# A minibinder against a bacterial tetrapyrrole methylase domain-containing protein

## The starting design and its site

The starting design is an 84-residue helical minibinder that lays its first two helices and its N-terminal loop against a bacterial tetrapyrrole methylase domain-containing protein.

Target sequence: MHDEQLVVIGTGIRTIGQMTTESIAWIKKADKVVYIVSDPIAENLIKTLNPEGAESMYQLYAENKQRIDTYNEMIEKVLGYVREGKRVCFAAYGHPGVFAYPTHESVRRAKAEGFKARMLPGVSAEDCLFADMNIDPAMSGCQSYEATDFLINGRMIDPSSHVILWQIGVLGDATFKKVAYDTKGWPQLLQKLFQYYSPYHVAYVYEAPLFPGVEPVIRPTSLIMLPYSGVSAISTLYIPPGQPPRPDYATAYSLGLMQYPGAAHQQPAQQPQPNGHQPIAPPPAPPAPQQTTSDSQE

Starting binder sequence: MDKHLWRRKDNLIFKKVAKLFPKLYLKIDAMGPDGLDAYKEYEKIFAEFYKEVKKYDDNSDKDEVDKFFERILKKLEELEKKIN

Here is the predicted structure of the unmutated complex.
């Protein structure tokens, strides 16, 4: 029987209603629930579930402090309780594995020190986007990137897919800000996007609803007008496909899924596998994009 | 965190509202399918709360802010009575 000494969970994007039942059970069971959720209603839910063990880490953020320093302080607080022999639940905004360095690193370091640790899945802003905008990522594919990583690491776009760029309101800024973020990366982002799309291609500034009963922000903009579209620290950019996919007719024909137009008389040999042995498990789903830092909740 | 909620975190009536929202959520969730109508009402109260709280700042009249939070609290308490 496994009985984790550290479990990392997500509270979802909405202040209430997006915790899994398993995550709620771990909050109740823990000796300490250490959290970075600063919304007072979400905070009171955690305190109601575990009044003796709830402890905020939001105060570790400070104006102009490097985010990595805050993350290392969070990790050390979490590990400190684990080393004391406490059962620790680390509660993070959204999905705890999506753009979430202190959560992954806490699990990695706890395991390296010989403790049982794991992360549970949660609800990310991208999950909310799929629901709110009626997008099935399987139907056209989906590329998701944090916007600064997209710019500096040579990521490429398939313009026939859905494209999601998160944290566009904090483009190029590695520090915590309470008010406004620097927008210095807009010319570079637009220059890159124009390699794939018309400047007049319509995209959407998306903000998931933070509260039950509240509508999402879904604001259309041309790409060229994006810097003037009211982007905030919690904004995500959704870019719908700009062109249809180009089918690989030869491959489709070889698999028996369509007739190849240039070889209408020709059928590939379609022989069953001779041994029909155990089926191969499908590959794991690709990793979901990471959540923004807790300062993006404003 | 939403700036408007942060400004009000020390208001005594807001503190009651902020505790009652999660309490009611847990009660409604425990009702299973029988709680769906109550949850719809809960969502409406929450949406009204958020829409209105954004209208106030540090210069807002205290009596108006208190009246607003009292109205939300009353709606939450009335919902609680319906589901008891």
């Amino acid at each position: 029987m496994h009985d984790e000494q550290l479990v990392v969970i997500g509270t979802g994007i909405r202040t209430i209603g997006q915790m899994t039942t398993e995550s709620i059970a771990w909050i109740k069971k823990a000796d300490k629930v250490v959290y970075i959720v600063s919304d007072p209603i979400a905070e009171n839910l955690i305190k109601t579930l575990n009044p003796e063990g709830a402890e905020s880490m939001y105060q570790l953020y400070a104006e102009n402090k490097q985010r990595i320093d805050t993350y290392n302080e969070m990790i050390e607080k979490v590990l400190g309780y684990v080393r004391e022999g406490k059962r620790v639940c680390f509660a993070a905004y959204g999905h705890p594995g999506v753009f979430a360095y202190p959560t992954h690193e806490s699990v990695r370091r706890a395991k390296a020190e010989g403790f049982k640790a794991r992360m549970l899945p949660g609800v990310s802003a991208e999950d909310c986007l799929f629901a709110d905008m009626n997008i099935d990522p399987a139907m056209s594919g989906c590329q998701s990137y944090e916007a600064t990583d997209f710019l500096i690491n040579g990521r490429m776009i398939d313009p026939s897919s859905h494209v999601i760029l998160w944290q566009i309101g904090v483009l190029g800024d590695a520090t915590f800000k309470k008010v406004a973020y620097d927008t210095k990366g807009w010319p570079q982002l637009l220059q890159k996007l124009f390699q794939y799309y018309s400047p007049y291609h319509v995209a959407y500034v998306y903000e998931a609803p933070l509260f039950p009963g509240v509508e999402p922000v879904i604001r259309p903009t041309s790409l060229i007008m994006l810097p003037y579209s009211g982007v905030s620290a919690i904004s995500t950019l959704y870019i719908p496909p700009g062109q249809p996919p180009r089918p690989d007719y030869a491959t489709a024909y070889s698999l028996g899924l369509m007739q190849y137009p240039g070889a209408a008389h020709q059928q590939p040999a379609q022989q069953p596998q001779p041994n029909g042995h155990q089926p191969i498990a499908p590959p794991p789903a690709p990793p979901a994009p990471q959540q923004t830092t807790s300062d993006s909740q404003e | 965190m939403d700036k408007h909620l942060w400004r009000r975190k020390d208001n005594l009536i807001f503190k009651k509202v902020a505790k009652l929202f999660p309490k009611l959520y847990l009660k409604i969730d425990a009702m299973g399918p029988d709680g769906l109508d109550a949850y719809k009402e809960y969502e409406k109260i929450f949406a009204e709360f958020y829409k209105e709280v954004k209208k106030y700042d540090d210069n807002s009249d205290k009596d108006e802010v208190d009246k607003f939070f009292e109205r939300i609290l009353k709606k939450l308490e009335e919902l609680e009575k319906k589901i008891n």

The binder's first helix meets a target helix and the loop beside it. Binder Phe14 rests on target Pro40, Phe21 on target Ile41, and Pro22 among target Ile16, Asn44 and Leu45. Further along, binder Tyr25 covers target Ile16 and Gly17, and Leu26 meets target Leu45 and Leu49.

The second helix faces the target loop running from Phe211 to Val214, which it touches through binder Glu43, Phe46, Ala47 and Tyr50. Phe46 also reaches target Thr15 and, together with binder Phe49, target Ile41. At the binder's N-terminus, Met1 lies along target Ser38 to Pro40, and Leu5 touches target Pro40 and Phe211.

All structures and outcomes here are computed predictions, untested by experiment. Each round makes substitutions in the incumbent, the best binder so far.

## The central contacts of the first two helices

Round 1 makes Pro22Tyr/Glu43Arg, and the pair is predicted to be severely damaging. The model can no longer place the binder with confidence, so there are no new contacts to read. Tyrosine may be too bulky for proline's place against target Ile16, Asn44 and Leu45, while arginine reverses a charge beside target Pro212 and Gly213. This round alone cannot separate the two.

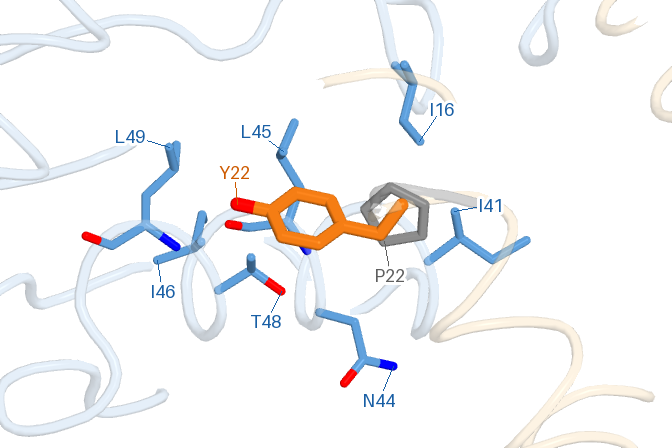
Pro22Tyr is laid onto the incumbent's pose near target Ile16, Asn44 and Leu45, with the old side chain gray, the new one orange and target residues blue. These views use one predicted model apiece and draw its polar contacts as dashes; the description keeps to bonds found in a majority of the models.

Round 2 tries Tyr39His/Phe46Lys, a predicted loss. Binder Tyr39 only grazes target Pro212, whereas Phe46 sits among target Thr15, Ile41, Phe211 and Pro212. The variant has no reliable pose. Putting a charge into that largely nonpolar patch is the likelier cause, although the histidine may contribute.

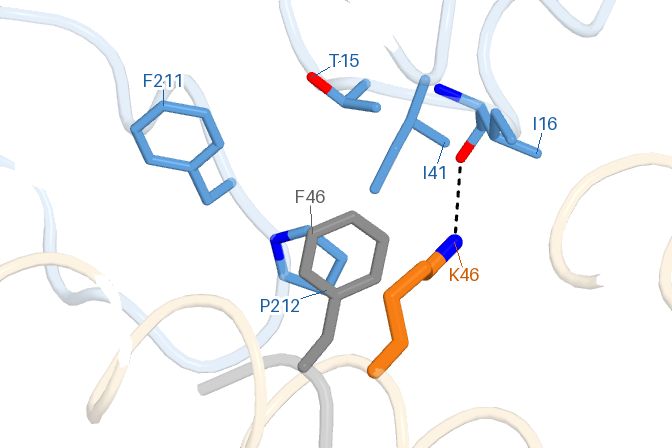
Phe46Lys is shown with target Thr15, Ile16, Ile41, Phe211 and Pro212.

In round 3, Tyr25Phe is predicted to be tolerated, with little change either way. The ring still covers target Ile16 and Gly17, and binder Ala18 picks up a contact with target Pro40. The hydroxyl therefore seems dispensable. With no clear advantage to the variant, the starting design remains the incumbent.

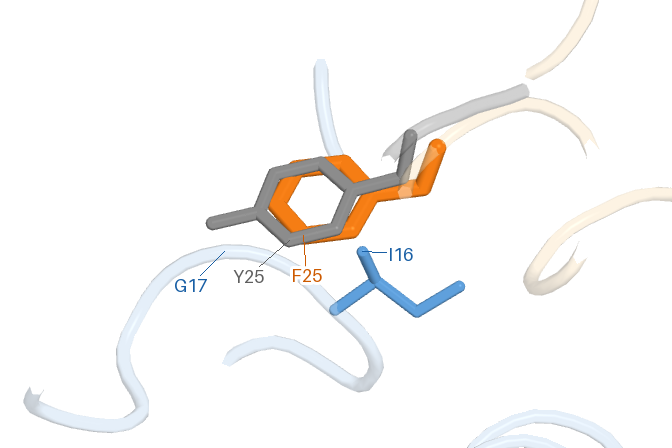
Tyr25Phe is shown beside target Ile16 and Gly17.

Round 4 takes Pro22Tyr alone, and by the model the design is far less likely to bind. Proline's small ring nestles against target Ile16, Asn44 and Leu45, and with tyrosine there the binder finds no dependable placement. Crowding is a plausible cause, as is the loss of proline's backbone constraint. This substitution could account for round 1 by itself, which leaves the effect of Glu43Arg unknown.

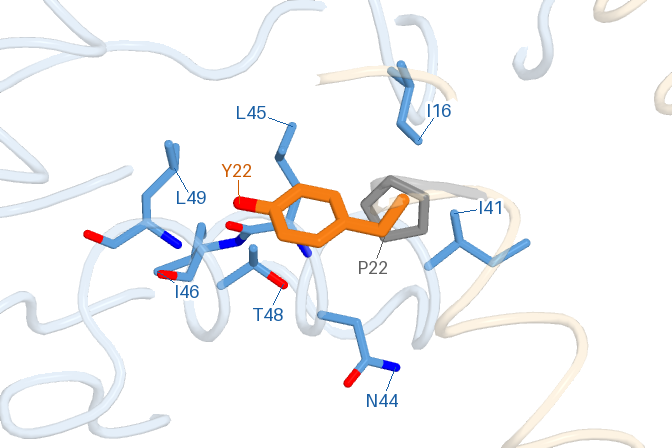
Pro22Tyr is overlaid on the incumbent's pose, with target Ile16, Ile41, Asn44 and Leu45 among its neighbours.

Round 5, Ala47Asn, brings a large predicted loss. Binder Ala47 lies against target Gly213, where the absence of a side chain lets a helix approach the backbone closely. The larger, polar asparagine probably does not fit, though the variant's pose is too uncertain to show this.

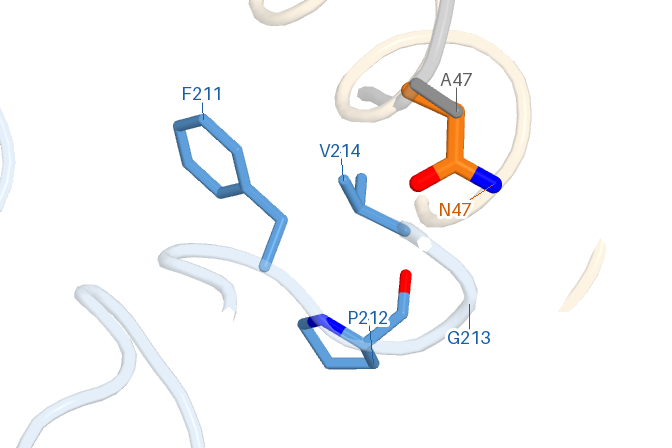
Ala47Asn is shown with the target loop from Phe211 to Val214.

Round 6 combines Phe21Ile/Tyr39Phe/Tyr50Arg and is predicted to bind much more weakly. In the incumbent, Phe21 leans on target Ile41, Tyr39 brushes target Pro212, and Tyr50 lies against target Phe211 and Val214. No trustworthy arrangement emerges for the variant. A charged arginine may suit those nonpolar loop residues poorly, but losing the ring at binder position 21 could matter too.

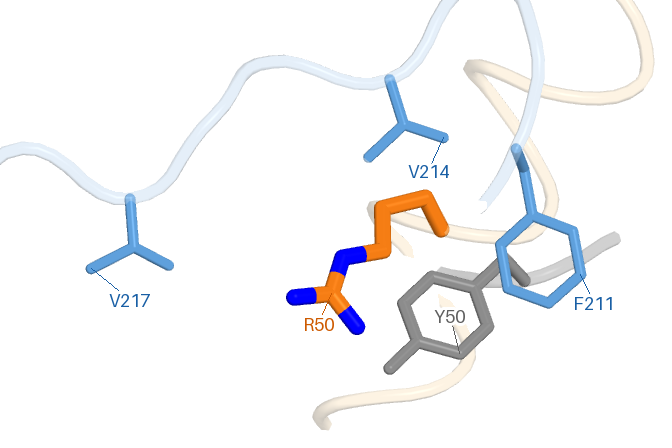
Tyr50Arg is shown with target Phe211, Val214 and Val217.

## The third helix and the N-terminal loop

Round 7 makes Phe68Ala, which is predicted to be advantageous. This position is in the binder's third helix, and neither side chain keeps up any contact with the target. The differences appear elsewhere: binder Met1 now touches target Ile36 and Val37, and binder Asp2 forms a backbone-to-backbone hydrogen bond with target Ser38. Removing the ring may let the binder settle differently, but the contacts do not show how. The Ala68 design becomes the incumbent.

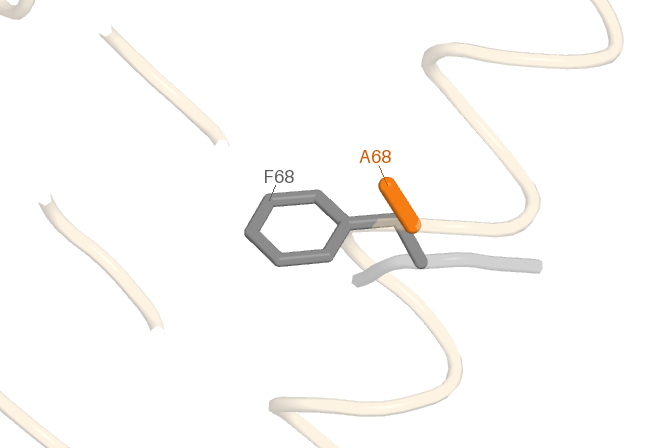
Phe68Ala is shown with no target residue close enough to draw.

## Around the target's Phe211 loop and Ile41

Round 8 introduces Phe14Trp/Phe46Leu/Tyr50Trp, and the predicted loss is large. The tryptophans keep their predecessors' partners, target Pro40 for Trp14 and target Phe211 and Val214 for Trp50. Leu46 holds target Phe211 and Pro212 but no longer reaches Thr15 or Ile41. Binder Asp2 also loses its hydrogen bond to target Ser38 and its contacts with target Leu210 and Phe211. Leucine's shorter reach is a reasonable suspect, though the bulky tryptophans may share the blame.

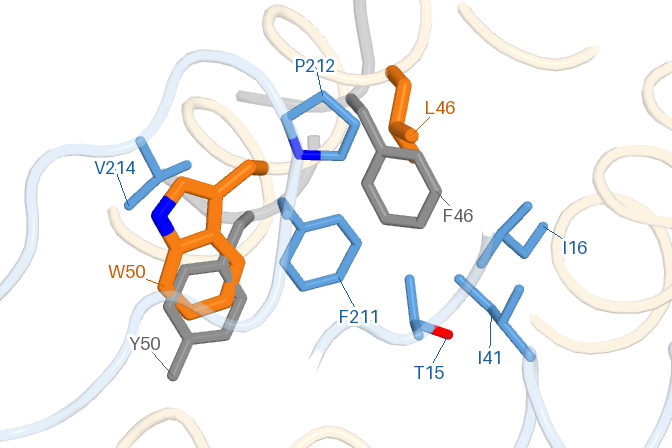
Phe46Leu/Tyr50Trp is shown with target Thr15, Ile41, Phe211, Pro212 and Val214.

With Phe46Asn alone, in round 9, the design is predicted to bind far more weakly. Of the phenylalanine's target partners, asparagine keeps only Pro212, and the binder shifts. Binder Tyr50 gains a hydrogen bond to target Asp39 and a contact with target Ile41, while binder Met1 leaves target Ile36, Val37 and Ser38. The new hydrogen bond evidently does not compensate. Position 46 appears to need a large nonpolar side chain that spans from target Ile41 to the Phe211 loop.

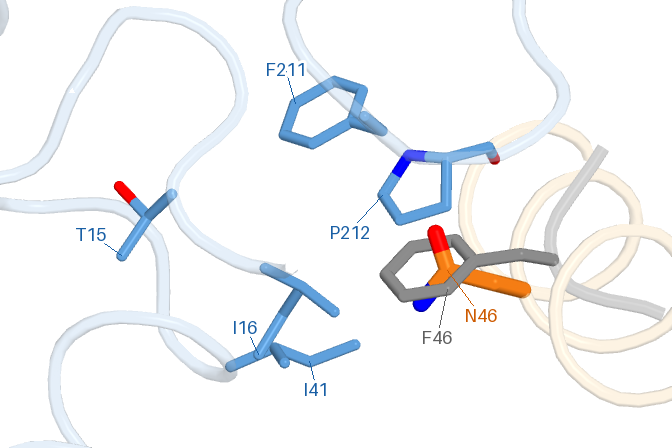
Phe46Asn is shown among target Thr15, Ile16, Ile41, Phe211 and Pro212.

Round 10 tries Asp2Leu/Pro22Tyr/Tyr50Phe, which the model finds much less likely to bind. The incumbent's Asp2 bonds to target Ser38 through its backbone, as leucine could in principle, and phenylalanine would preserve a ring for target Phe211 and Val214. With no credible pose, neither can be judged. Pro22Tyr, already damaging alone, is probably explanation enough.

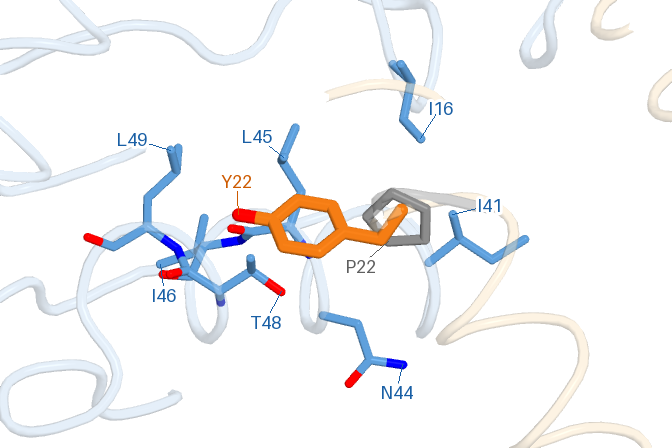
Pro22Tyr is superimposed on the incumbent's pose beside target Ile16, Ile41, Asn44 and Leu45.

In round 11, Leu26Gly/Glu43Arg/Phe46Leu is predicted to be highly damaging. The binder's placement becomes uncertain, and each substitution offers a possible reason. Glycine removes the side chain that meets target Leu45 and Leu49, and it tends to loosen helices. Arginine reverses the charge next to target Pro212, and Leu46 may fall short of target Thr15 and Ile41, as in round 8.

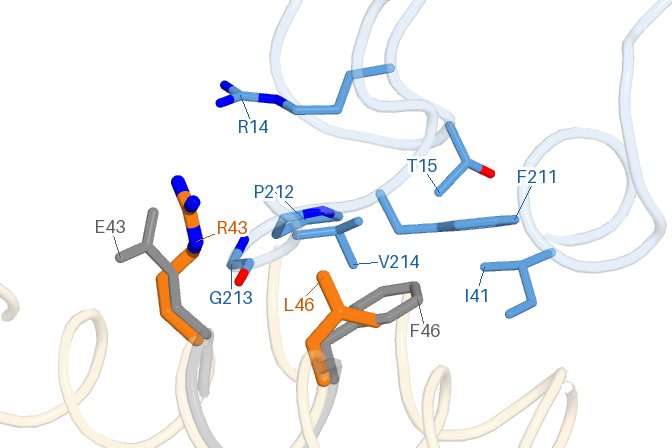
Glu43Arg/Phe46Leu is laid onto the incumbent's pose near target Thr15, Ile41, Phe211, Pro212 and Gly213.

Round 12 makes Phe49Leu, and predicted binding is essentially unchanged. The binder's phenylalanine rests on target Ile41, which leucine only skims, and binder Ala18 loses a backbone hydrogen bond to target Asn44. Neither interaction seems critical, perhaps because binder Phe21 and Phe46 also cover Ile41. The incumbent stays.

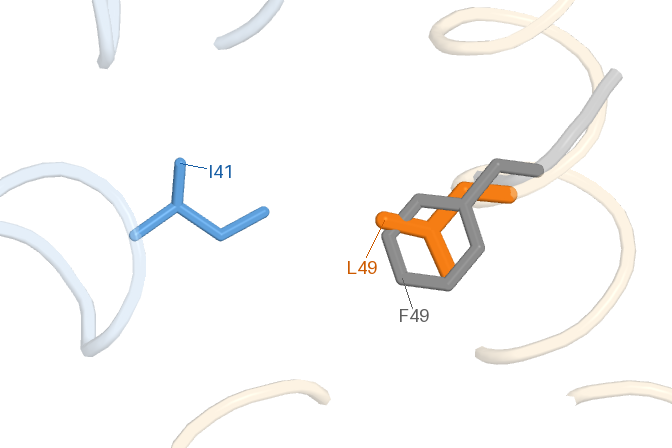
Binder Phe49Leu is shown next to target Ile41.

The round 13 variant, Asp34Lys/Tyr39Trp/Phe49Leu, is predicted to bind more tightly. Where binder Tyr39 makes glancing contact with target Arg14 and Pro212, tryptophan settles onto Pro212. Binder position 34 has no lasting target contact before or after, and binder Leu49 again just brushes target Ile41. Elsewhere, binder Trp6 gains target Tyr58 and Phe46 gains target Ile16, while Met1 loses target Ile36 and Ala18 loses its hydrogen bond to target Asn44.

A broad aromatic face pairs well with a proline ring, so Trp39 is an attractive explanation, especially as Phe49Leu alone is neutral. Its effect is not separated from that of Asp34Lys, however. All three substitutions carry forward.

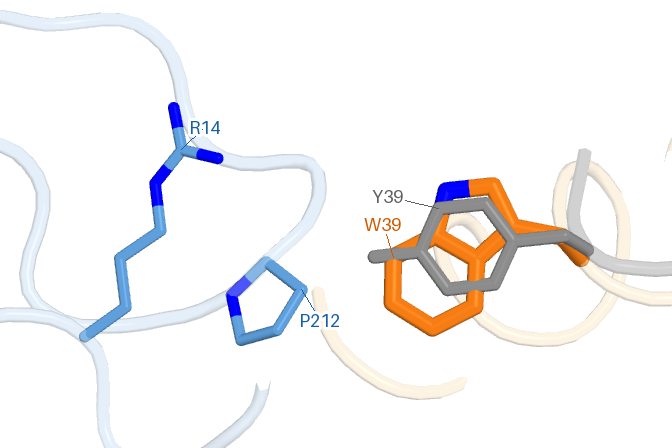
Tyr39Trp is shown with target Arg14 and Pro212.

## The first helix and the loop before it

Round 14 pairs Ala18Gln/Leu26Phe, for a heavy predicted loss. Binder Ala18 lightly touches target Pro40, Ile41 and Asn44, and Leu26 fits against target Leu45 and Leu49. Both replacements add bulk and may push the first helix away from the target, but the model gives no firm pose that would implicate either one.

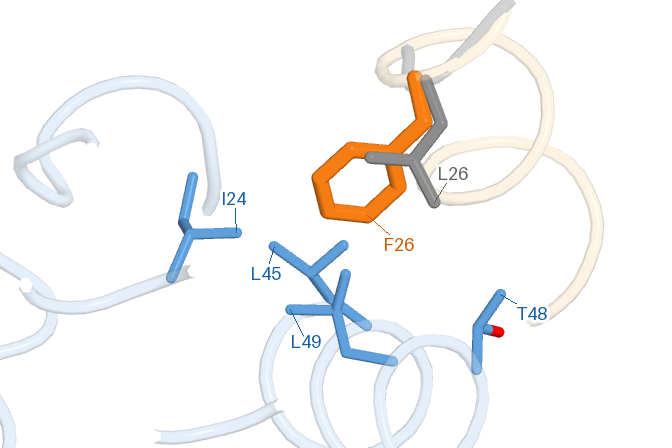
Leu26Phe is overlaid on the incumbent's pose near target Ile24, Leu45, Thr48 and Leu49.

Round 15 pairs Arg8Trp/Leu12Glu, for a predicted gain. Neither binder position, 8 in the loop or 12 in the first helix, touches the target consistently before or after. Binder Trp6 gains a contact with target Glu43, Ala18 closes onto target Pro40 and Ile41, and Met1 loses target Ser38. The effect may be indirect, through loop shape or overall charge, and the contacts leave the cause open. Both substitutions are kept.

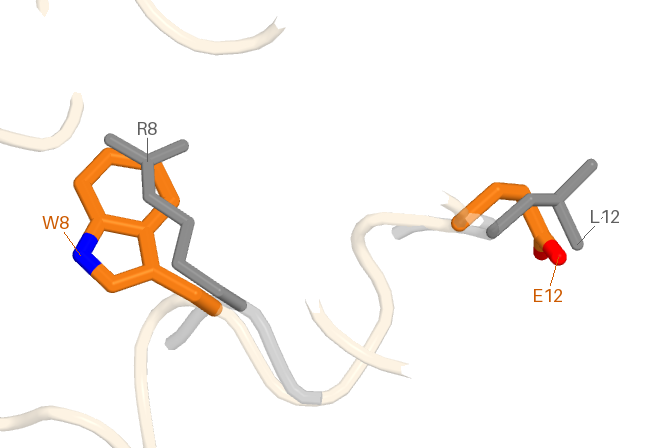
Arg8Trp/Leu12Glu is shown with no target residue near enough to draw.

## The whole interface

The best design carries Arg8Trp/Leu12Glu/Asp34Lys/Tyr39Trp/Phe49Leu/Phe68Ala. By the model it is far more likely to bind than the starting design, and its interface is predicted with confidence.

Final binder sequence: MDKHLWRWKDNEIFKKVAKLFPKLYLKIDAMGPKGLDAWKEYEKIFAELYKEVKKYDDNSDKDEVDKAFERILKKLEELEKKIN

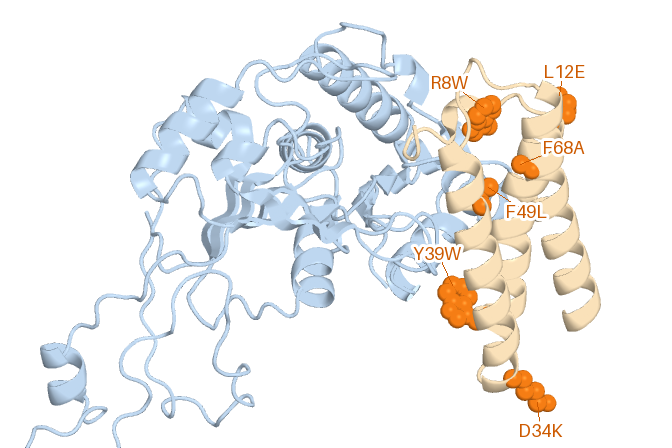
The final complex is shown with the target pale blue, the binder pale orange and the side chains that differ from the start as orange spheres.

The predictions favor a mostly nonpolar interface centred on binder Phe46, whose ring links target Thr15, Ile16 and Ile41 with Phe211 and Pro212. Other binder aromatics flank it: Trp39 on target Pro212, and Tyr50 on target Phe211 and Val214. The first helix supplies Phe14 and Phe21 for target Pro40 and Ile41, Leu26 for target Leu45, Thr48 and Leu49, and either tyrosine or phenylalanine at position 25. Binder Trp6, never itself varied, ends up against target Val37 to Pro40, Glu43 and Tyr58, with a hydrogen bond to the backbone of target Ser38.

Where the binder approaches closely, the predictions favor keeping its compact residues: Pro22, Ala47 and, less certainly, Ala18. They disfavor tyrosine at 22, asparagine at 47 and every variant tried that replaces Phe46. Binder position 49 accepts leucine, and positions off the contact surface can bring predicted gains while the central side chains stay in place.